Biochemist: This site on an HTH marR-type domain-containing protein mixes exposed hydrophobic side chains with charges of both signs. How does an antibody Fv cover the greasy parts while giving the charges suitable partners?

The target is: MHGFVMQAIGPQGTTAVDLGHTLGVTKQAAGKTIETLERIGYVERTRDPEDTRRKIVRLTPYGMDALARSAQIFDDLRARWSATLGEDRLQALESDLRKVTPADLWRLDAPGWFGTM

The starting Fv is: VH: DVQLQESGPSLVKPSQTLSLTCSVTGDSIDDMPWSWIRKFPGNRLEYMGYVEFDDYAFYNPSLKSRISITRDTSKNQYYLDLNSVTTEDTATYYCANVAFRYWGQGTLVTVSA VL: DIVLTQSPATLSVTPGNSVSLSCRASQSIDDSVHWYQQKSHESPRLLIKYATDLMSGIPSRFSGSGSGTDFTLSINSVETEDFGMYFCQQALDILRTFGGGTKLEIK

Folding the sequences together gives this model.
């Protein structure tokens, strides 16, 4: 999931090794996802000045903007669901989805992540 | 593994709409955002804007409501429309991805009476 | 808008000599500058990203330095194929802006 990976990179950037640890995958699997995001233009890789064998993975302004726009879409959707269901029932639904969704998949509060950026 | 080709008229009269097409071929281009850049006489480069796969577009504020960047996914074509042109819009127009890794060859458009 | 000022506007050099091209930003952009080469009748070509990171396939005689507001592109032992225009471009803002360019020409 590209959004989850971009969220894990964060505004400060990371390495492919650290990203793999965060996502629970190999450096090579993380590298394939990074290559895809780089081709799209959402991330860039630059040489780590302290260890020339590795790269720093950074979000571009386009990547940051795409995350911010996605967060606004999820926030708007949630607001409409809250208006229909009521906040209490919506929170119960979100809680139930967390119980049946593996913790290592997409987080249900991803829109909140974009909102705190 | 990605190729871009700009096409359109080389001469446009003032007050008309400049319309250009960027044709893209290659692997893994479906989700790729595409942008337009122009180079004026005197070598000044100006970023014009981009369009994403979901038709979201960003435009340079200096071009405001004059510019439209759109796409036809079925043809892998991306379009630039620039309204109400003047001689100051004479430039070489390039399409490129937002990372500026892939560029078209450029097409010169002259705006002249 | 972030303004990039490139100097000199034109640089005449004999092949074999080394040169440095300057790019100054109107505000701090940390390392968010890219350098492009454009030869006559060609599209721009990315040389260096994020001030210092040389792109794959670019000769090692090219290097970049700087941070904040002052950036330099250096070409060690200029070759005849290096003549053309050089642009810096800021990558901090979604509205990309370019410097006015430096023309590198044969002396």

Structural biologist: Every structure and outcome here is a model's prediction, not a laboratory measurement. Binder residues are marked heavy or light and numbered sequentially along each chain; unmarked residues are the target's. Each step mutates the parent, the best design so far.

Biochemist: Light D53 in CDR-L2 lies against T46 and R47 and hydrogen-bonds to the R47 backbone. How does light D53->R alter the interaction?

Structural biologist: The predicted interaction is greatly diminished, so the parent stays. No reliable pose emerges, but a positive charge beside R47 plausibly causes repulsion.

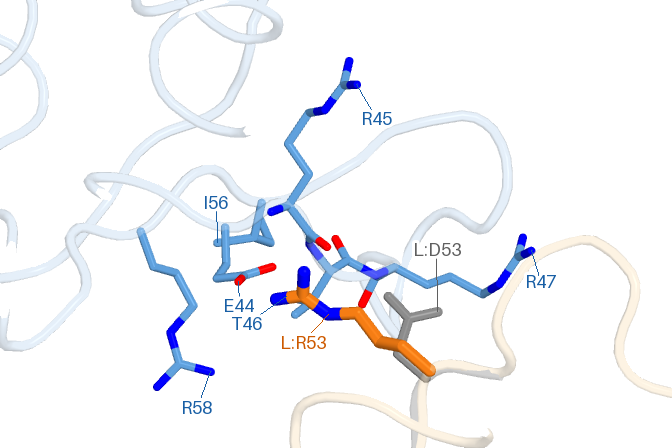
Light D53->R is overlaid on the parent's pose near T46 and R47, with the old side chain gray, the new one orange and target residues blue. Only one of the repeated predictions is pictured each time, with dashes for its possible hydrogen bonds; the description keeps to bonds found in a majority of the models.

Biochemist: Heavy D54 grazes R69, and heavy Y102 grazes R39. How is binding affected by heavy D54->Y + heavy Y102->E?

Structural biologist: Hardly at all in the prediction, and neither is kept. Neither new side chain holds a steady contact, though light I94 gains one with P61. Both positions seem peripheral here.

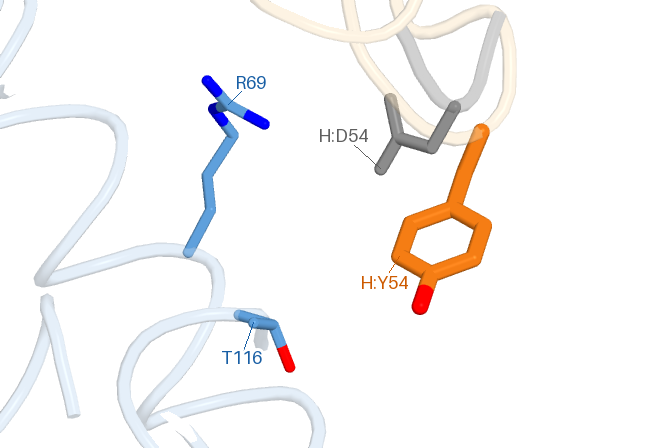
Heavy D54->Y is shown with R69 and T116.

Biochemist: Heavy F53 in CDR-H2 only brushes Y42. Tell me plainly whether heavy F53->W helps or harms binding.

Structural biologist: Neither, as modelled, so the parent stands. Tryptophan also just brushes Y42, apparently finding little use for its larger ring.

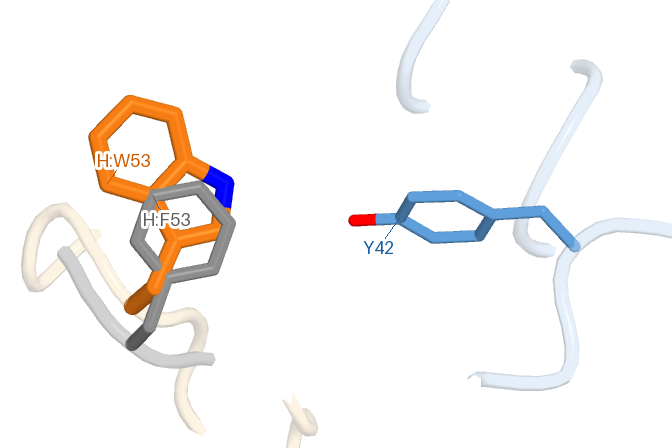
Heavy F53->W is shown with Y42.

Biochemist: Heavy N97 in CDR-H3 scarcely reaches R39, and light L92 in CDR-L3 scarcely reaches P61. Heavy N97->K + light L92->G would impair recognition: true?

Structural biologist: True, predicted recognition is severely impaired, and both are dropped. There is no trustworthy pose to inspect. Lysine might repel R39, or glycine might loosen its loop.

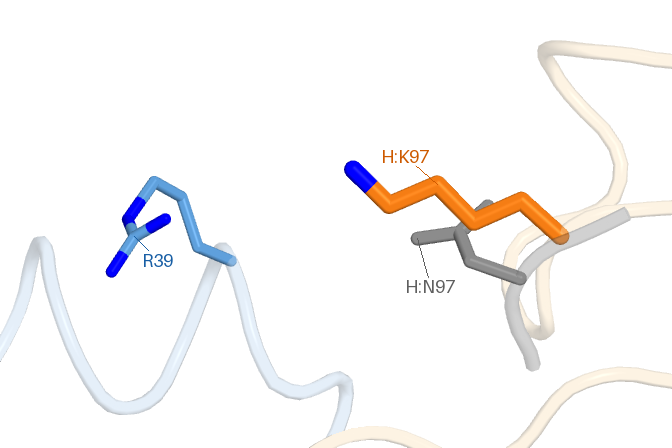
Heavy N97->K is shown with R39.

Biochemist: Heavy M32 in CDR-H1 rests on R39. Does heavy M32->W give the target a stronger partner than the parent?

Structural biologist: No, a weaker one is predicted, and it is set aside. Tryptophan reaches both R39 and I40, and heavy R101 gains a salt bridge to E38, but light D53 leaves T46. The bulk may shift how the whole Fv sits.

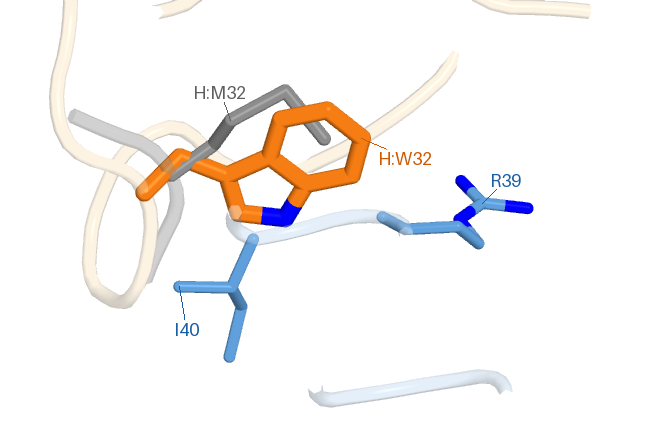
Heavy M32->W is shown with R39 and I40.

Biochemist: Light R96 in CDR-L3 leans on Y62. Does light R96->Y reduce affinity?

Structural biologist: No, predicted affinity increases, and this becomes the parent. The tyrosine and light I94 both settle against P61. Y62 gains contact with heavy P33 and trades its hydrogen bond with heavy Y47 for one with heavy E52, which gives up its bond to Y42. An uncharged side chain probably suits this largely nonpolar patch better.

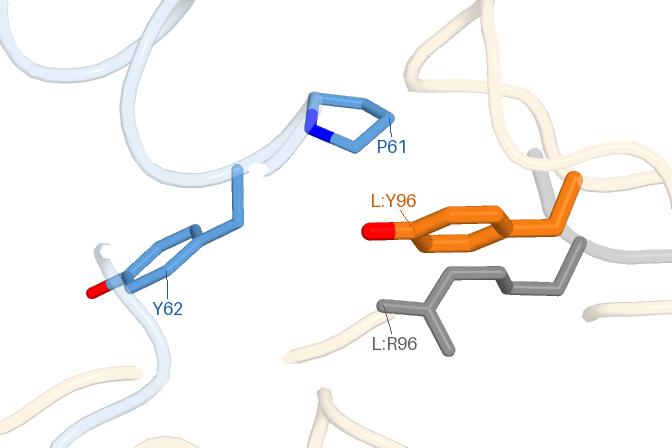
Light R96->Y is shown with P61 and Y62.

Biochemist: Heavy D31 now forms a salt bridge with R39, and heavy Y56 lies against R69. How does heavy D31->Y + heavy Y56->N alter the interaction?

Structural biologist: The computed interaction is diminished, so neither stays. Heavy Y31 touches R39 without pairing its charge, heavy N56 has no steady contact, and heavy M32 replaces heavy P33 against I40. Aromatic rings pack well against arginine, so losing the ring at R69 may matter, though it isn't isolated.

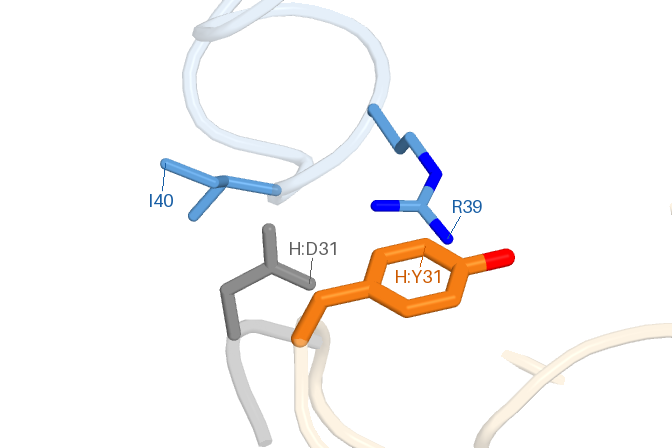
Heavy D31->Y is shown with R39 and I40.

Biochemist: Heavy Y50 contacts Y62, light Y50 spans E44, T46 and R58, and light L92 and light D93 skim P61. How is binding affected by heavy Y50->W + light Y50->F + light L92->G + light D93->P?

Structural biologist: Negatively, by prediction, and the parent stays. Heavy W50 adds contact with D65, light F50 keeps the same neighbours, light G92 still skims P61, and light P93 reaches M64. However, heavy D31 and heavy M32 lose their hold on R39, and heavy E52 approaches the like-charged D65. Those costs may outweigh the gains.

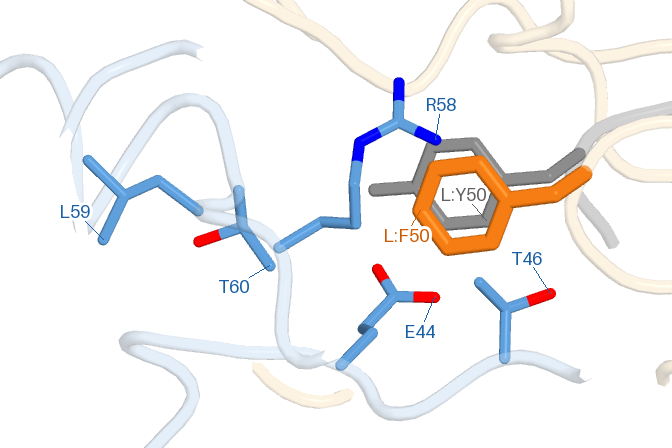
Light Y50->F is shown with E44, T46 and R58.

Biochemist: Heavy Y50 and heavy Y56 cover Y62 and R69 respectively, while heavy F53 grazes Y42 and light D93 grazes P61. Does heavy Y50->H + heavy F53->Y + heavy Y56->S + light D93->G help or harm?

Structural biologist: It harms modelled binding and is discarded. Heavy H50 and heavy S56 lack steady contacts, heavy Y53 and light G93 make only glancing ones, and heavy V98 and light I94 come off Y62. Lost aromatic packing is a likely cause.

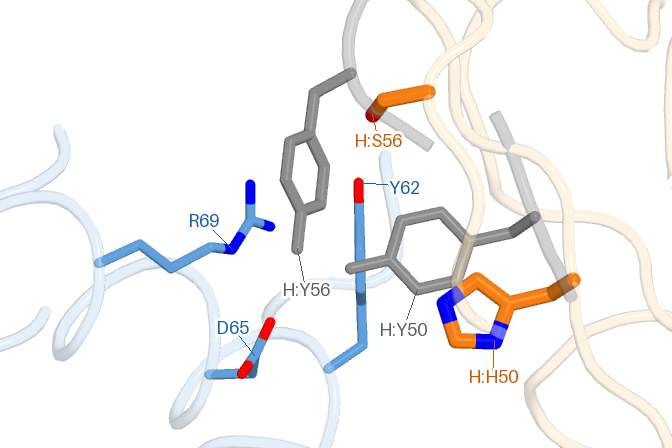
Heavy Y50->H + heavy Y56->S is shown with Y62, D65 and R69.

Biochemist: Heavy P33 sits against I40 and Y62, with heavy F53 at the edge of Y42. Heavy P33->L + heavy F53->L would impair recognition: true?

Structural biologist: Not true; predicted recognition improves, and both enter the parent. Heavy L33 nestles among I40, Y42 and Y62, and heavy L53 meets I40. The backbones of heavy L33 and heavy D31 hydrogen-bond to the I40 backbone, although heavy D31 loses its salt bridge. Heavy Y47 bonds to Y62 again, and heavy E52 returns to Y42. Leucine has the backbone NH that proline lacks, which may allow this closer fit, but either mutation could contribute.

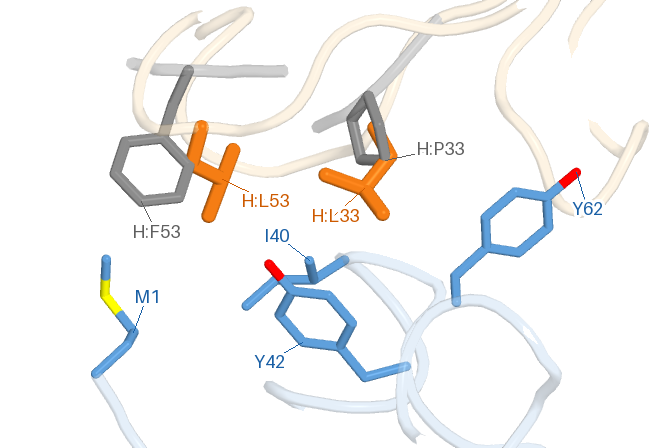
Heavy P33->L + heavy F53->L is shown with I40, Y42 and Y62.

Biochemist: Both leucines contact I40, light Y50 covers E44, T46 and R58, and light A91 brushes P61. Does heavy L33->F + heavy L53->W + light Y50->L + light A91->I make a stronger partner?

Structural biologist: No, a far weaker one in the prediction, so the parent holds. Without a dependable pose, contacts can't explain it. Crowding by the enlarged side chains is possible, as is a cost from losing the light Y50 ring.

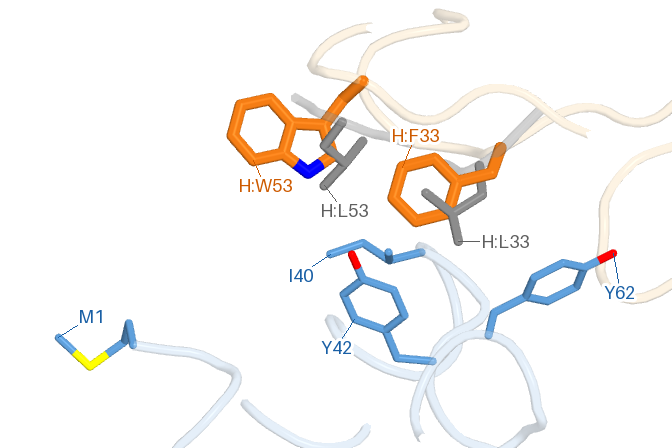
Heavy L33->F + heavy L53->W is shown with I40, Y42 and Y62.

Biochemist: Heavy L53 meets I40, heavy Y56 meets R69, light L92 skims P61, and light I94 lies across P61, Y62 and D65. Does heavy L53->W + heavy Y56->N + light L92->V + light I94->V reduce affinity?

Structural biologist: Yes, predicted affinity falls sharply, and none is kept. The valines preserve the old contacts, with light V94 adding a backbone hydrogen bond to Y62. Heavy W53 reaches I40 and Y42, but heavy E52 loses Y42, and heavy N56 hardly reaches R69. That suggests trouble in CDR-H2 without proving it.

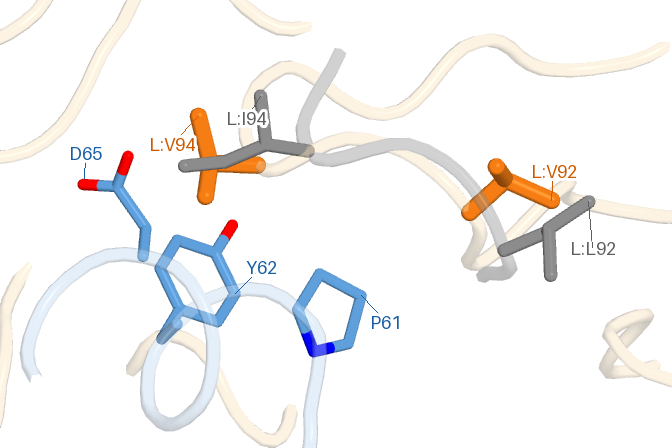
Light I94->V + light L92->V is shown with P61, Y62 and D65.

Biochemist: With light I94 still across P61, Y62 and D65, how does light I94->N alone alter the interaction?

Structural biologist: The modelled interaction is diminished, so isoleucine stays. Asparagine retains only Y62. A polar amide probably covers this helix surface less well than a branched hydrocarbon.

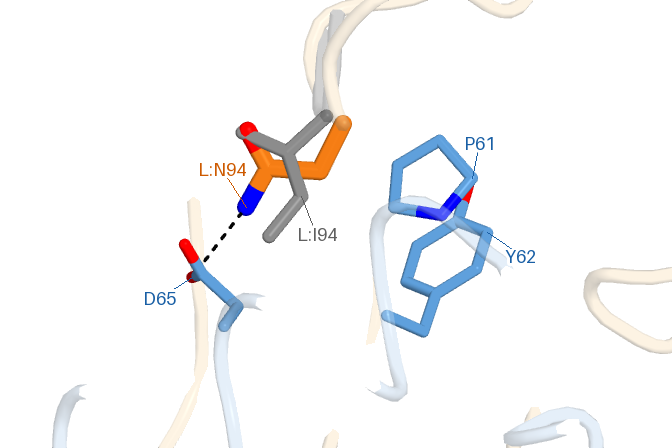
Light I94->N is shown with P61, Y62 and D65.

Biochemist: Heavy L33 bonds to the I40 backbone and contacts I40, Y42 and Y62; heavy Y50 also contacts Y62. How is binding affected by heavy L33->P + heavy Y50->D?

Structural biologist: Very negatively, as computed, and the parent is unchanged. Heavy P33 only rests on I40, heavy D31 loses its backbone bond, and heavy L53 disengages. Heavy D50 touches and hydrogen-bonds to Y62, but heavy E52 ends up near D65. Lost backbone pairing and acid repulsion could both contribute.

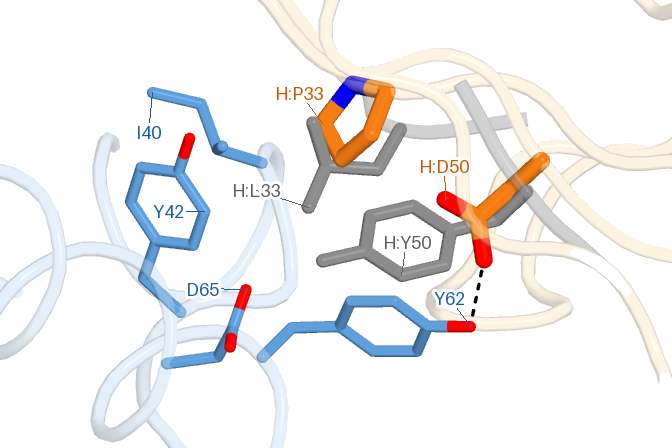
Heavy L33->P + heavy Y50->D is shown with I40, Y42, Y62 and D65.

Biochemist: Heavy D31 bonds to the I40 backbone, heavy E52 engages Y42 and R69, heavy D54 grazes R69, and light D53 pairs with R47's backbone and charge. Does heavy D31->N + heavy E52->D + heavy D54->E + light D53->E help or harm?

Structural biologist: Neither, really, in predicted binding, so the parent remains. Heavy N31 and light E53 keep the backbone bonds. Heavy D52 keeps the R69 salt bridge but loses Y42, and heavy E54 has no stable contact. These conservative changes seem to preserve enough of the chemistry.

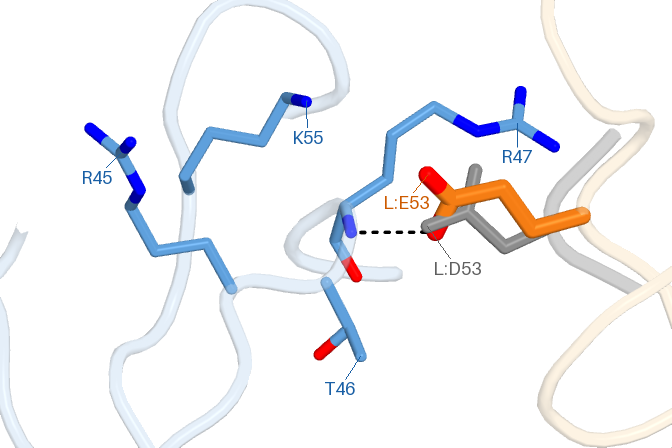
Light D53->E is shown with T46, R47 and K55.

Biochemist: Heavy D31 and light D53 hold I40 and R47 as before, light L92 skims P61, and light Y96 now rests on Y62. Heavy D31->N + light D53->E + light L92->Y + light Y96->V would impair recognition: true?

Structural biologist: Not true; recognition is predicted to improve, making this the parent. The backbone bonds persist, light E53 lies along R47 and forms a salt bridge with K55, and heavy Y50 gains a hydrogen bond to D65. Light Y92 only brushes P61, and light V96 only brushes Y62. The first two mutations also appear in the previous, neutral step, hinting that the CDR-L3 pair matters, perhaps indirectly, but none is isolated.

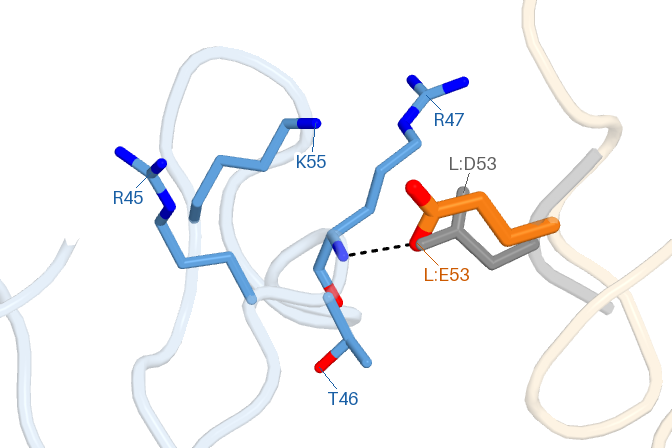
Light D53->E is shown with R45, T46, R47 and K55.

Biochemist: Heavy Y50 lies against Y62 and bonds to D65. Does heavy Y50->A give the target a stronger partner?

Structural biologist: No, a weaker one is expected, so tyrosine stays. Alanine still touches Y62 but cannot bond to D65. Heavy E52 loses its packing against Y42 and nears D65, and light I94 leaves P61. Tyrosine's ring and hydroxyl probably help organize this region.

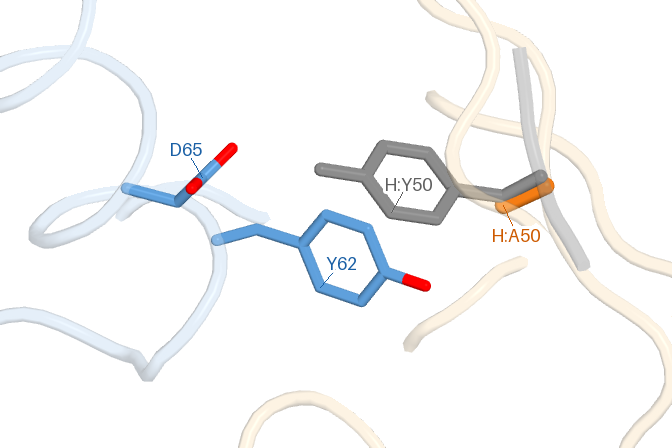
Heavy Y50->A is shown with Y62 and D65.

Biochemist: Which design is best overall?

Structural biologist: The current parent, which differs from the start by heavy D31->N + heavy P33->L + heavy F53->L + light D53->E + light L92->Y + light R96->V. It is predicted to be far better than the start, with moderate confidence in its interface.

Its sequence is: VH: DVQLQESGPSLVKPSQTLSLTCSVTGDSIDNMLWSWIRKFPGNRLEYMGYVELDDYAFYNPSLKSRISITRDTSKNQYYLDLNSVTTEDTATYYCANVAFRYWGQGTLVTVSA VL: DIVLTQSPATLSVTPGNSVSLSCRASQSIDDSVHWYQQKSHESPRLLIKYATELMSGIPSRFSGSGSGTDFTLSINSVETEDFGMYFCQQAYDILVTFGGGTKLEIK

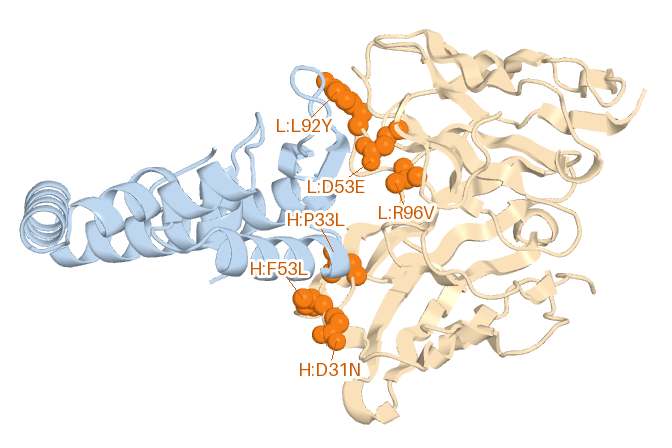
The final complex shows the target in pale blue, the binder in pale orange and side chains that differ from the start as orange spheres.

Biochemist: What does this target want from a binder?

Structural biologist: The predictions favor moderately sized hydrophobic side chains over I40, Y42, P61 and Y62: leucines at heavy 33 and heavy 53, isoleucine at light 94, and an uncharged residue at light 96. They also favor backbone pairing from heavy 31 and heavy 33 to I40, and tyrosine at heavy 50 against Y62 and D65. Tyrosine at heavy 56 appears to suit R69, and tyrosine at light 50 the strand surface, though both are only replaced alongside other mutations.

Around that core, the models favor complementary charges: an acid at light 53 by R47 and K55, heavy D27 by R39, heavy D54 by R69, light D31 by R58, and heavy R101 and light K49 by E44. They argue against arginine at light 53, asparagine at light 94, tryptophan at heavy 32 and alanine at heavy 50, and less directly against proline at heavy 33 or an acid pushed toward D65.